# Reading a nanobody interface on a ferritin/DPS domain

The starting design is a nanobody that sits against the helices of a ferritin/DPS domain-containing protein from Pseudomonadota.

Target sequence: MSKIQVLKTLHATLKSFTFEMQKYHWMIKGKGFYELHKAFEGLYNWGFEQEDEIAERLLIIGDKPLLNLTEVMQLNQINVLPENELTEANMINNLKNSFDVFLNLARQGLELCENDVGTDSLLSDFIADVEKQAWMLKAYLA

Starting nanobody: QVQLQESGGGLVQAGGSLRLSCAASGSNRRIYFMGWYRQAPGKQREFVAISFNSFLFSAGSVKGRFTISRDNAKNTVYLQMNSLEPEDTAVYYCNVFLRARDYWGQGTQVTVSA

The two are predicted to dock like this:
Amino acid sequence: MSKIQVLKTLHATLKSFTFEMQKYHWMIKGKGFYELHKAFEGLYNWGFEQEDEIAERLLIIGDKPLLNLTEVMQLNQINVLPENELTEANMINNLKNSFDVFLNLARQGLELCENDVGTDSLLSDFIADVEKQAWMLKAYLA
Amino acid sequence: QVQLQESGGGLVQAGGSLRLSCAASGSNRRIYFMGWYRQAPGKQREFVAISFNSFLFSAGSVKGRFTISRDNAKNTVYLQMNSLEPEDTAVYYCNVFLRARDYWGQGTQVTVSA
């Protein structure tokens, strides 16, 4: 994959993730509701800001972000849970898997940056945030 | 460059309470991660509590006694410490994680006498 293809794939995957976290925020119920309701809200707000960061980076380096939902659906790399699978356990498992997808994509992108220190810095910050969130989720579930 | 200002430490008898405060300034970016760590003499710095926006989590060792809260509009995090024990004696550090870096306050001393 090229650096541009990674950034477009990240854009699609982040858009999908943001909506998926909104779904979890709306539909979470049970014992973990009070904590997880707030956690999913934090995640979709974070996802929204990361979408903007990726989209603007694409423009800065002379390309375009994705401008239609068909491309988003085609390039997305995370699982989208159907309504009948929106349980706390499935949401948490999909969140964990989604962090792994983000890390794999962003690490591939880092290897492609060459002298593009702006994209390198963006992807490095993104990786650090995802690793911090994964640590926090693991600590919460322990 | 993030600047952290802590306050609220001091000397208290066992069973007492303290409230720590930390305000973050100097960032152009939204701060998602704010928290508290502590370091007792001769020990490693240990995690106490963290926030991610409105999500709040305290370590098991202080759960039920220490409560983290946050005012996102002011970039300020609080630690309410109740039922203090001599083992809680430590320097308490405010922490911000931003752009792959940890930022630390100067630390505030909490001393719990028997």

Every structure and binding outcome here is computed rather than measured. Numbering runs sequentially along each chain, without an antibody scheme.

The nanobody's Phe33 in CDR1, framework Phe47, and Ile50, Phe52, Phe55 and Phe57 in CDR2 cover a largely hydrophobic patch around target Trp135, Met136 and Tyr140. CDR1 also reaches target Glu49 and Glu53, while CDR3 meets target Asp125, Ala128 and Lys132. Each mutant is compared with its parent, the best design so far.

## 1. S58A/A100G

What happens when S58A/A100G trims side chains in CDR2 and CDR3?

Prediction: The mutant ranks better and becomes the parent. Position 58 has no lasting target contact before or after, and position 100 goes from grazing target Asp125 and Ala128 to grazing Ala128 and Asp129. Binder Phe57 gains packing on target Met136, so the benefit may be indirect.

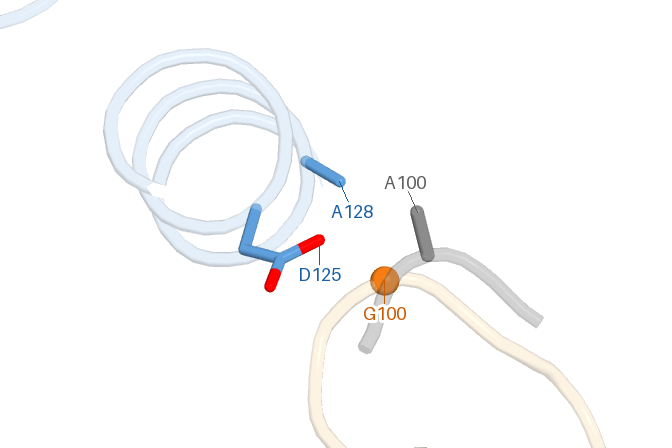
A100G near target Asp125 and Ala128, with the old side chain gray, the new orange and target residues blue. Here and below, any dashes link polar atoms that lie close in one sampled model; some don't hold up in repeat predictions, and the text doesn't count them.

## 2. F97A

How does F97A, which removes a CDR3 ring, fare?

Prediction: It ranks far worse. Phe97 lies against target Ala128 and Lys132, whereas alanine keeps only Lys132. A new salt bridge from binder Asp102 to that lysine apparently cannot replace the ring's broad packing surface.

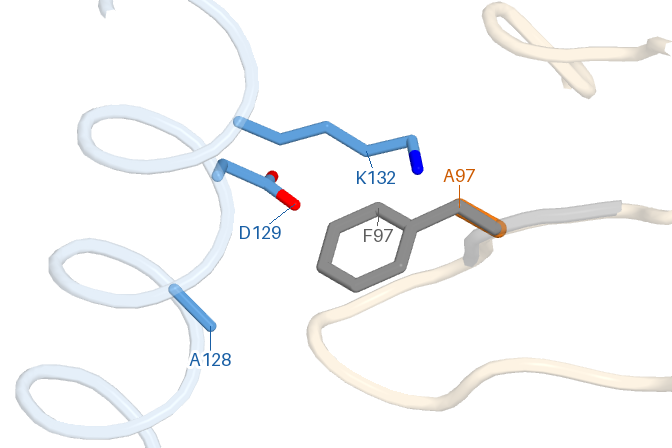
F97A beside target Ala128, Asp129 and Lys132.

## 3. R30K/S54D/F97Y/R99L

What does R30K/S54D/F97Y/R99L do across all three loops?

Prediction: Predicted binding is stronger, and all four mutations carry forward. Lys30 keeps arginine's salt bridge to target Glu49 and adds packing, while Tyr97 retains phenylalanine's contacts. Asp54 only brushes target Lys38, where serine packs. Leu99 rests on target Asp125 but gives up salt bridges to it and Glu53.

Elsewhere, binder Phe33 and Phe52 gain packing on target Asp129 and Trp46, respectively, and binder Asn53 hydrogen-bonds to the backbone of target Gly42. These gains may outweigh the losses, but no single mutation can take the credit.

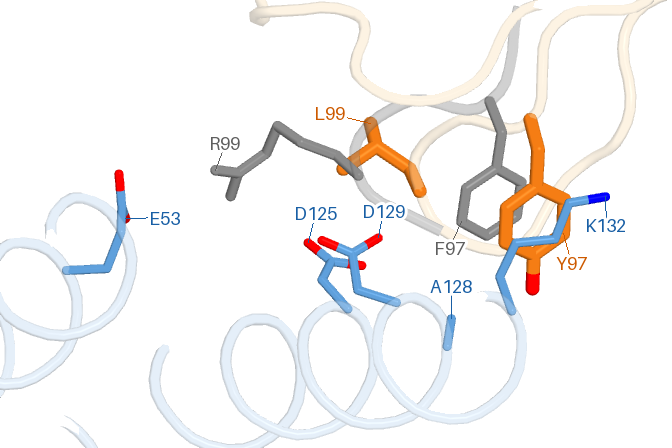
F97Y/R99L with target Glu53, Asp125, Ala128, Asp129 and Lys132.

## 4. F52P/F55R

What if F52P/F55R puts proline and arginine into CDR2?

Prediction: The mutant ranks far lower and cannot be placed reliably on the target. In the parent, Phe52 spans target Gly42, Leu43, Trp46, Gln133 and Met136, while Phe55 spans Glu35, Lys38, Ala39, Met136 and Tyr140. Proline restricts the backbone and arginine brings charge, so either could disrupt this packing.

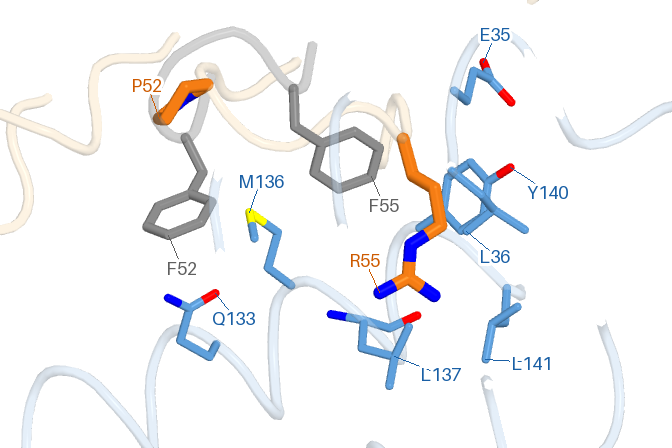
F52P/F55R overlaid on the parent's pose, near target Glu35, Gln133, Met136 and Tyr140.

## 5. R29L/F57Y/N95R/G100S

Where does R29L/F57Y/N95R/G100S rank?

Prediction: Far below the parent, with no dependable binding arrangement. The parent's Arg29, Asn95 and Gly100 only skim the target, while Phe57 packs against target Met136, Ala139 and Tyr140. An added hydroxyl there, or arginine near target Lys132, could be unfavorable, but the causes cannot be separated.

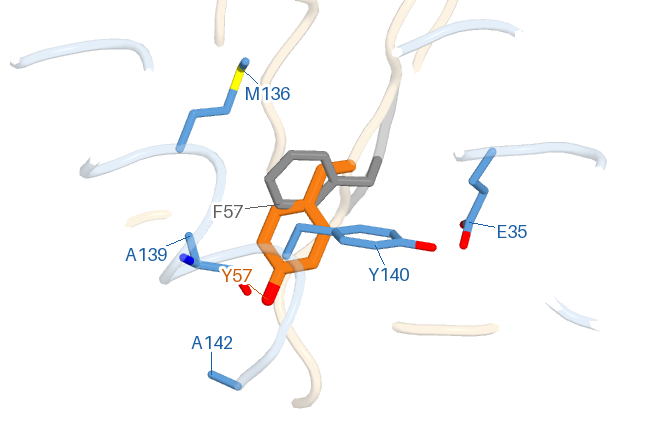
F57Y overlaid on the parent's pose, near target Met136, Ala139 and Tyr140.

## 6. D54G

What follows when D54G removes a CDR2 side chain?

Prediction: Modelled binding is far weaker, and the nanobody's placement becomes uncertain. Asp54 hardly meets target Lys38, so contacts do not explain this. Glycine's flexibility might unsettle the loop between binder Phe52 and Phe55.

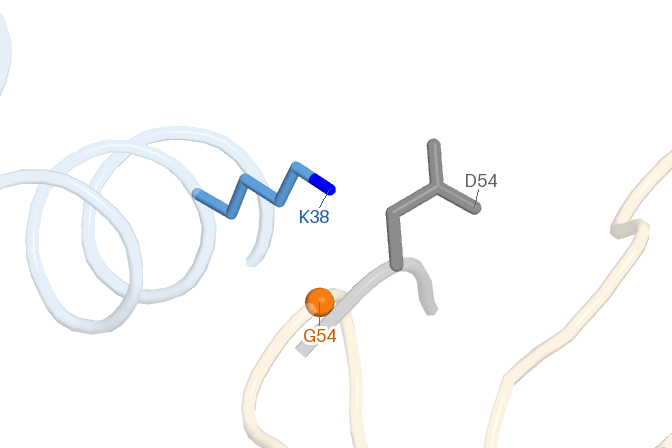
D54G beside target Lys38.

## 7. F33L

How does F33L, exchanging one hydrophobic CDR1 residue for another, compare?

Prediction: It ranks much worse, and no convincing complex emerges. Phe33 lies across target Asp129, Lys132, Gln133 and Met136. Leucine is smaller and branched, which suggests that this site needs the ring's size and flatness as well as its hydrophobicity.

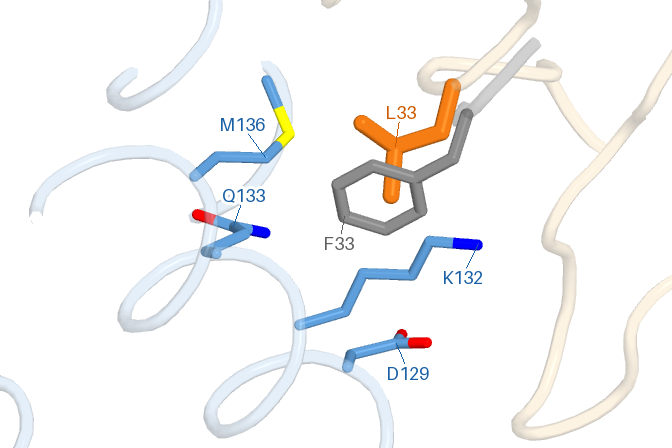
F33L among target Asp129, Lys132, Gln133 and Met136.

## 8. R29K/K30Y

What is the effect of R29K/K30Y at neighboring CDR1 positions?

Prediction: The pair ranks far lower. Lys29 forms a salt bridge with target Glu53, whereas arginine only grazes target Asp125. Tyr30, however, loses lysine's packing and salt bridge with target Glu49 and finds no steady partner. Binder Phe33, Phe52 and Asn53 also lose contacts, and the new bridge seems insufficient to compensate.

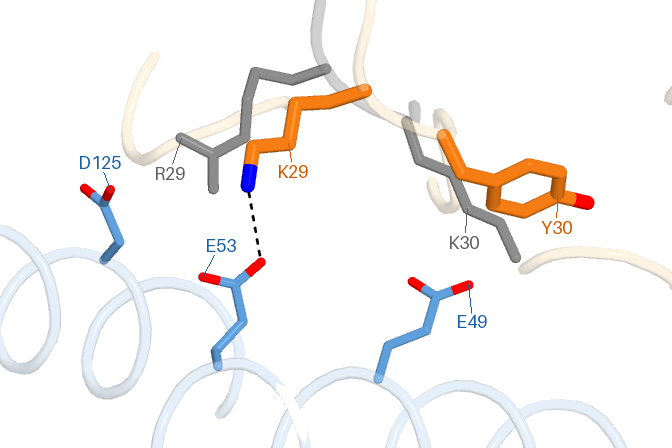
R29K/K30Y with target Glu49, Glu53 and Asp125.

## 9. Y97F

What happens when Y97F takes the hydroxyl off this CDR3 ring?

Prediction: The ranking is about the same, and the parent keeps tyrosine. Both rings pack against target Ala128 and Lys132, with phenylalanine adding Asp129. Set beside F97A, this suggests the ring matters more than the hydroxyl. Binder Lys30 loses its bridge to target Glu49, perhaps offset by new polar contacts from binder Arg29 and Tyr32.

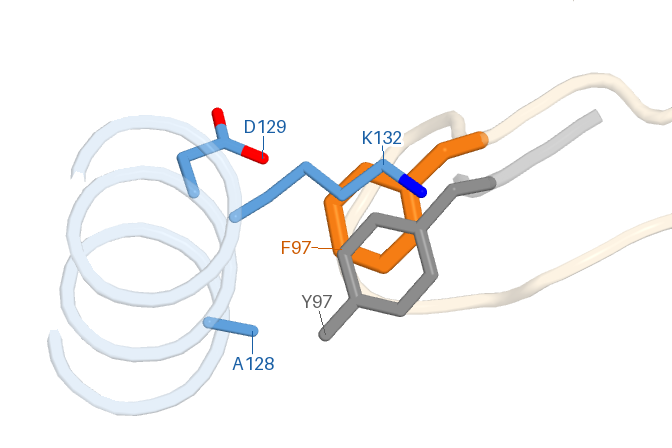
Y97F beside target Ala128, Asp129 and Lys132.

## 10. F52Y/D54L/F57W/L99R

How does F52Y/D54L/F57W/L99R fare, with changes in CDR2 and CDR3?

Prediction: Expected binding is much weaker, without a trustworthy pose. The mutant enlarges two rings that pack around target Met136, makes position 54 hydrophobic near target Lys38, and restores a charge near target Asp125. Crowding in CDR2 is plausible, though no mutation is isolated.

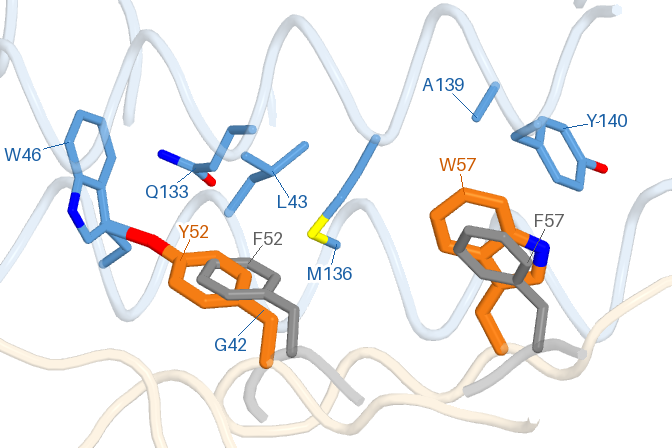
F52Y/F57W with target Leu43, Trp46, Met136 and Tyr140.

## 11. I50M/F52Y/F55D/Y97I

What does I50M/F52Y/F55D/Y97I do to the ranking?

Prediction: It drops sharply, and the binding position is unresolved. All four parent residues supply packing, including Ile50 on target Trp135 and Met136. Aspartate at 55 would replace a ring with negative charge near target Glu35, and isoleucine removes the ring at 97. Either might contribute, as might the other mutations.

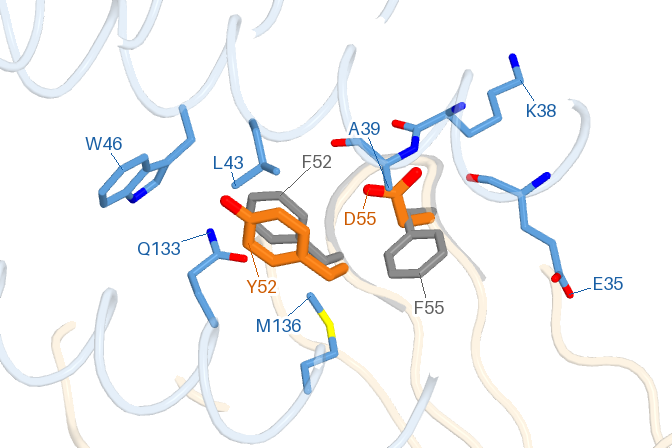
F52Y/F55D overlaid on the parent's pose, near target Glu35, Lys38, Trp46 and Met136.

## 12. I50M/F57M

What if I50M/F57M places two methionines in CDR2?

Prediction: The mutant ranks about level with the parent and is not carried forward. Met50 keeps isoleucine's packing on target Trp135 and Met136 and adds Lys132. Met57, like phenylalanine, covers target Met136, Ala139 and Tyr140. Flexible, nonpolar methionine appears able to fill both spaces.

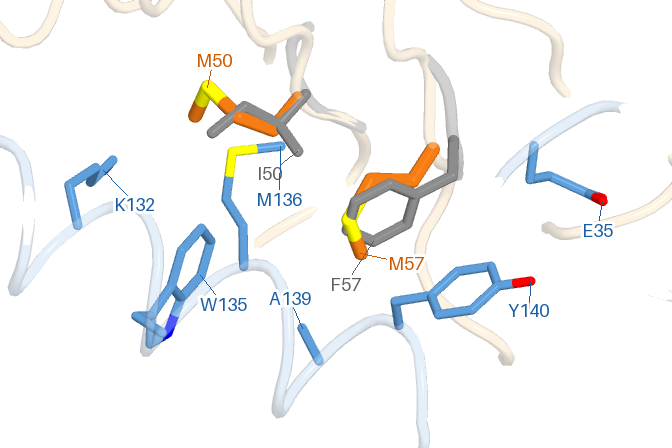
I50M/F57M with target Lys132, Trp135, Met136, Ala139 and Tyr140.

## 13. Y32R/I50L/F55M/Y97F

Where does Y32R/I50L/F55M/Y97F land?

Prediction: It ranks far worse, with no reliable placement. The parent's Tyr32 packs against target Trp46 and Glu49 and hydrogen-bonds to the latter, while Ile50 and Phe55 both meet target Met136. Since Y97F alone changes little, suspicion falls on the other three mutations, singly or together.

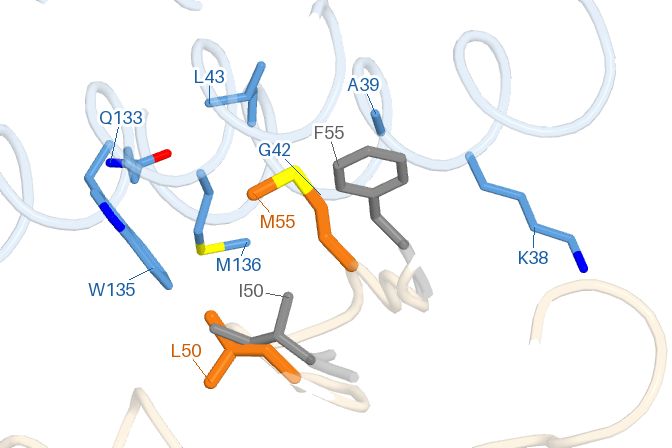
I50L/F55M with target Lys38, Ala39, Trp135 and Met136.

## 14. L99R

What does L99R in CDR3 do on its own?

Prediction: This mutant ranks higher and becomes the parent. Arginine keeps leucine's packing on target Asp125 and adds a salt bridge to it, so charge pairing likely explains the gain. Mutant 3 may therefore improve despite R99L, and mutant 10 probably suffers from its other mutations.

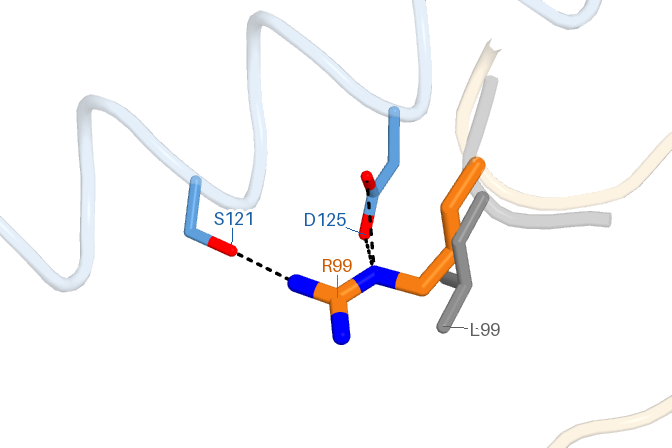
L99R beside target Ser121 and Asp125.

## 15. K30S

How does K30S, with a short polar side chain in CDR1, compare?

Prediction: Computed binding is weaker. Lysine packs against target Glu49 and pairs with its charge, whereas serine scarcely reaches it. Binder Phe33 and Asn53 also lose contacts, suggesting that lysine's reach and charge help seat the wider interface.

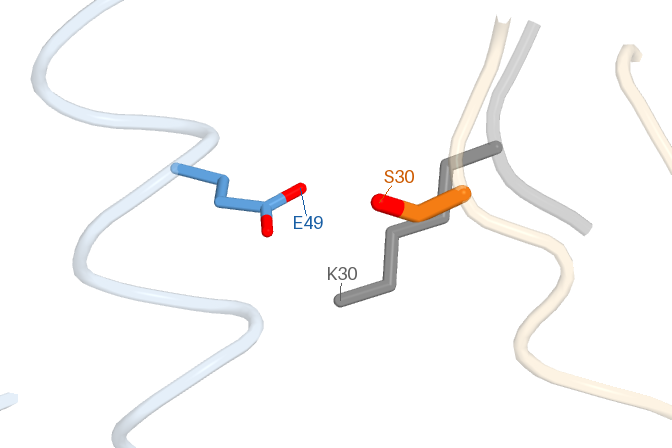
K30S beside target Glu49.

## 16. K30Y

What about K30Y, which puts a ring at the same position?

Prediction: It ranks far lower. Tyrosine gives up lysine's hold on target Glu49 and makes no lasting contact. As in mutant 8, binder Phe33, Phe52 and Asn53 lose interactions with target Asp129, Trp46 and Gly42, respectively. K30Y thus causes a large drop without R29K, perhaps by combining lost charge with awkward bulk.

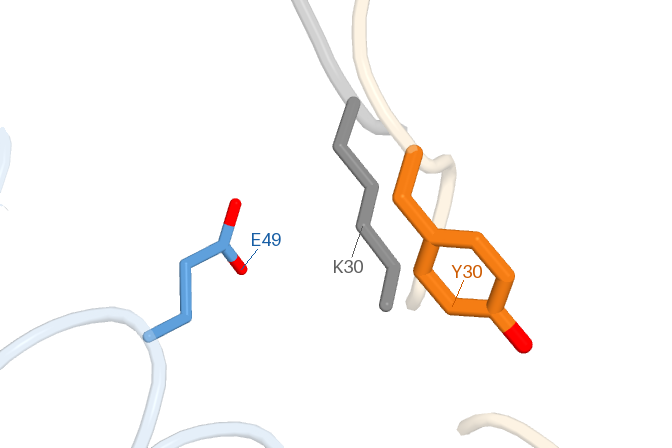
K30Y beside target Glu49.

## What this target wants

The best design is mutant 14, which carries R30K/S54D/S58A/F97Y/A100G relative to the start. It ranks far better than the starting nanobody, and its interface is predicted with confidence.

Final sequence: QVQLQESGGGLVQAGGSLRLSCAASGSNRKIYFMGWYRQAPGKQREFVAISFNDFLFAAGSVKGRFTISRDNAKNTVYLQMNSLEPEDTAVYYCNVYLRGRDYWGQGTQVTVSA

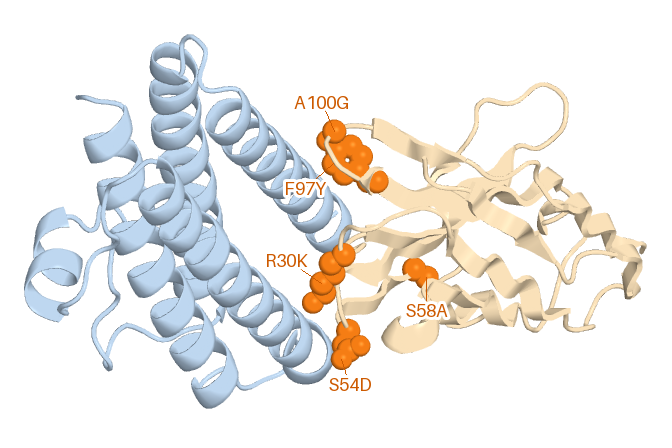
The whole final complex, with the target pale blue, the binder pale orange and side chains that differ from the start as orange spheres.

The predictions favor a hydrophobic, ring-rich center over target Trp135, Met136 and Tyr140, supplied by binder Phe33, Phe47, Ile50, Phe52, Phe55 and Phe57. Phenylalanine is strongly preferred to leucine at 33, while methionines are tolerated together at 50 and 57. Support for keeping Phe52, Phe55 and the binder's Tyr32 comes only from their contacts and from combined mutations. Position 97 favors phenylalanine or tyrosine against target Ala128 and Lys132.

Around that center, the predictions favor long, positive side chains facing acidic ones: binder Lys30 at target Glu49, and binder Arg99 at target Asp125. They disfavor serine or tyrosine at 30, alanine at 97, and glycine at 54, even though that position hardly contacts the target.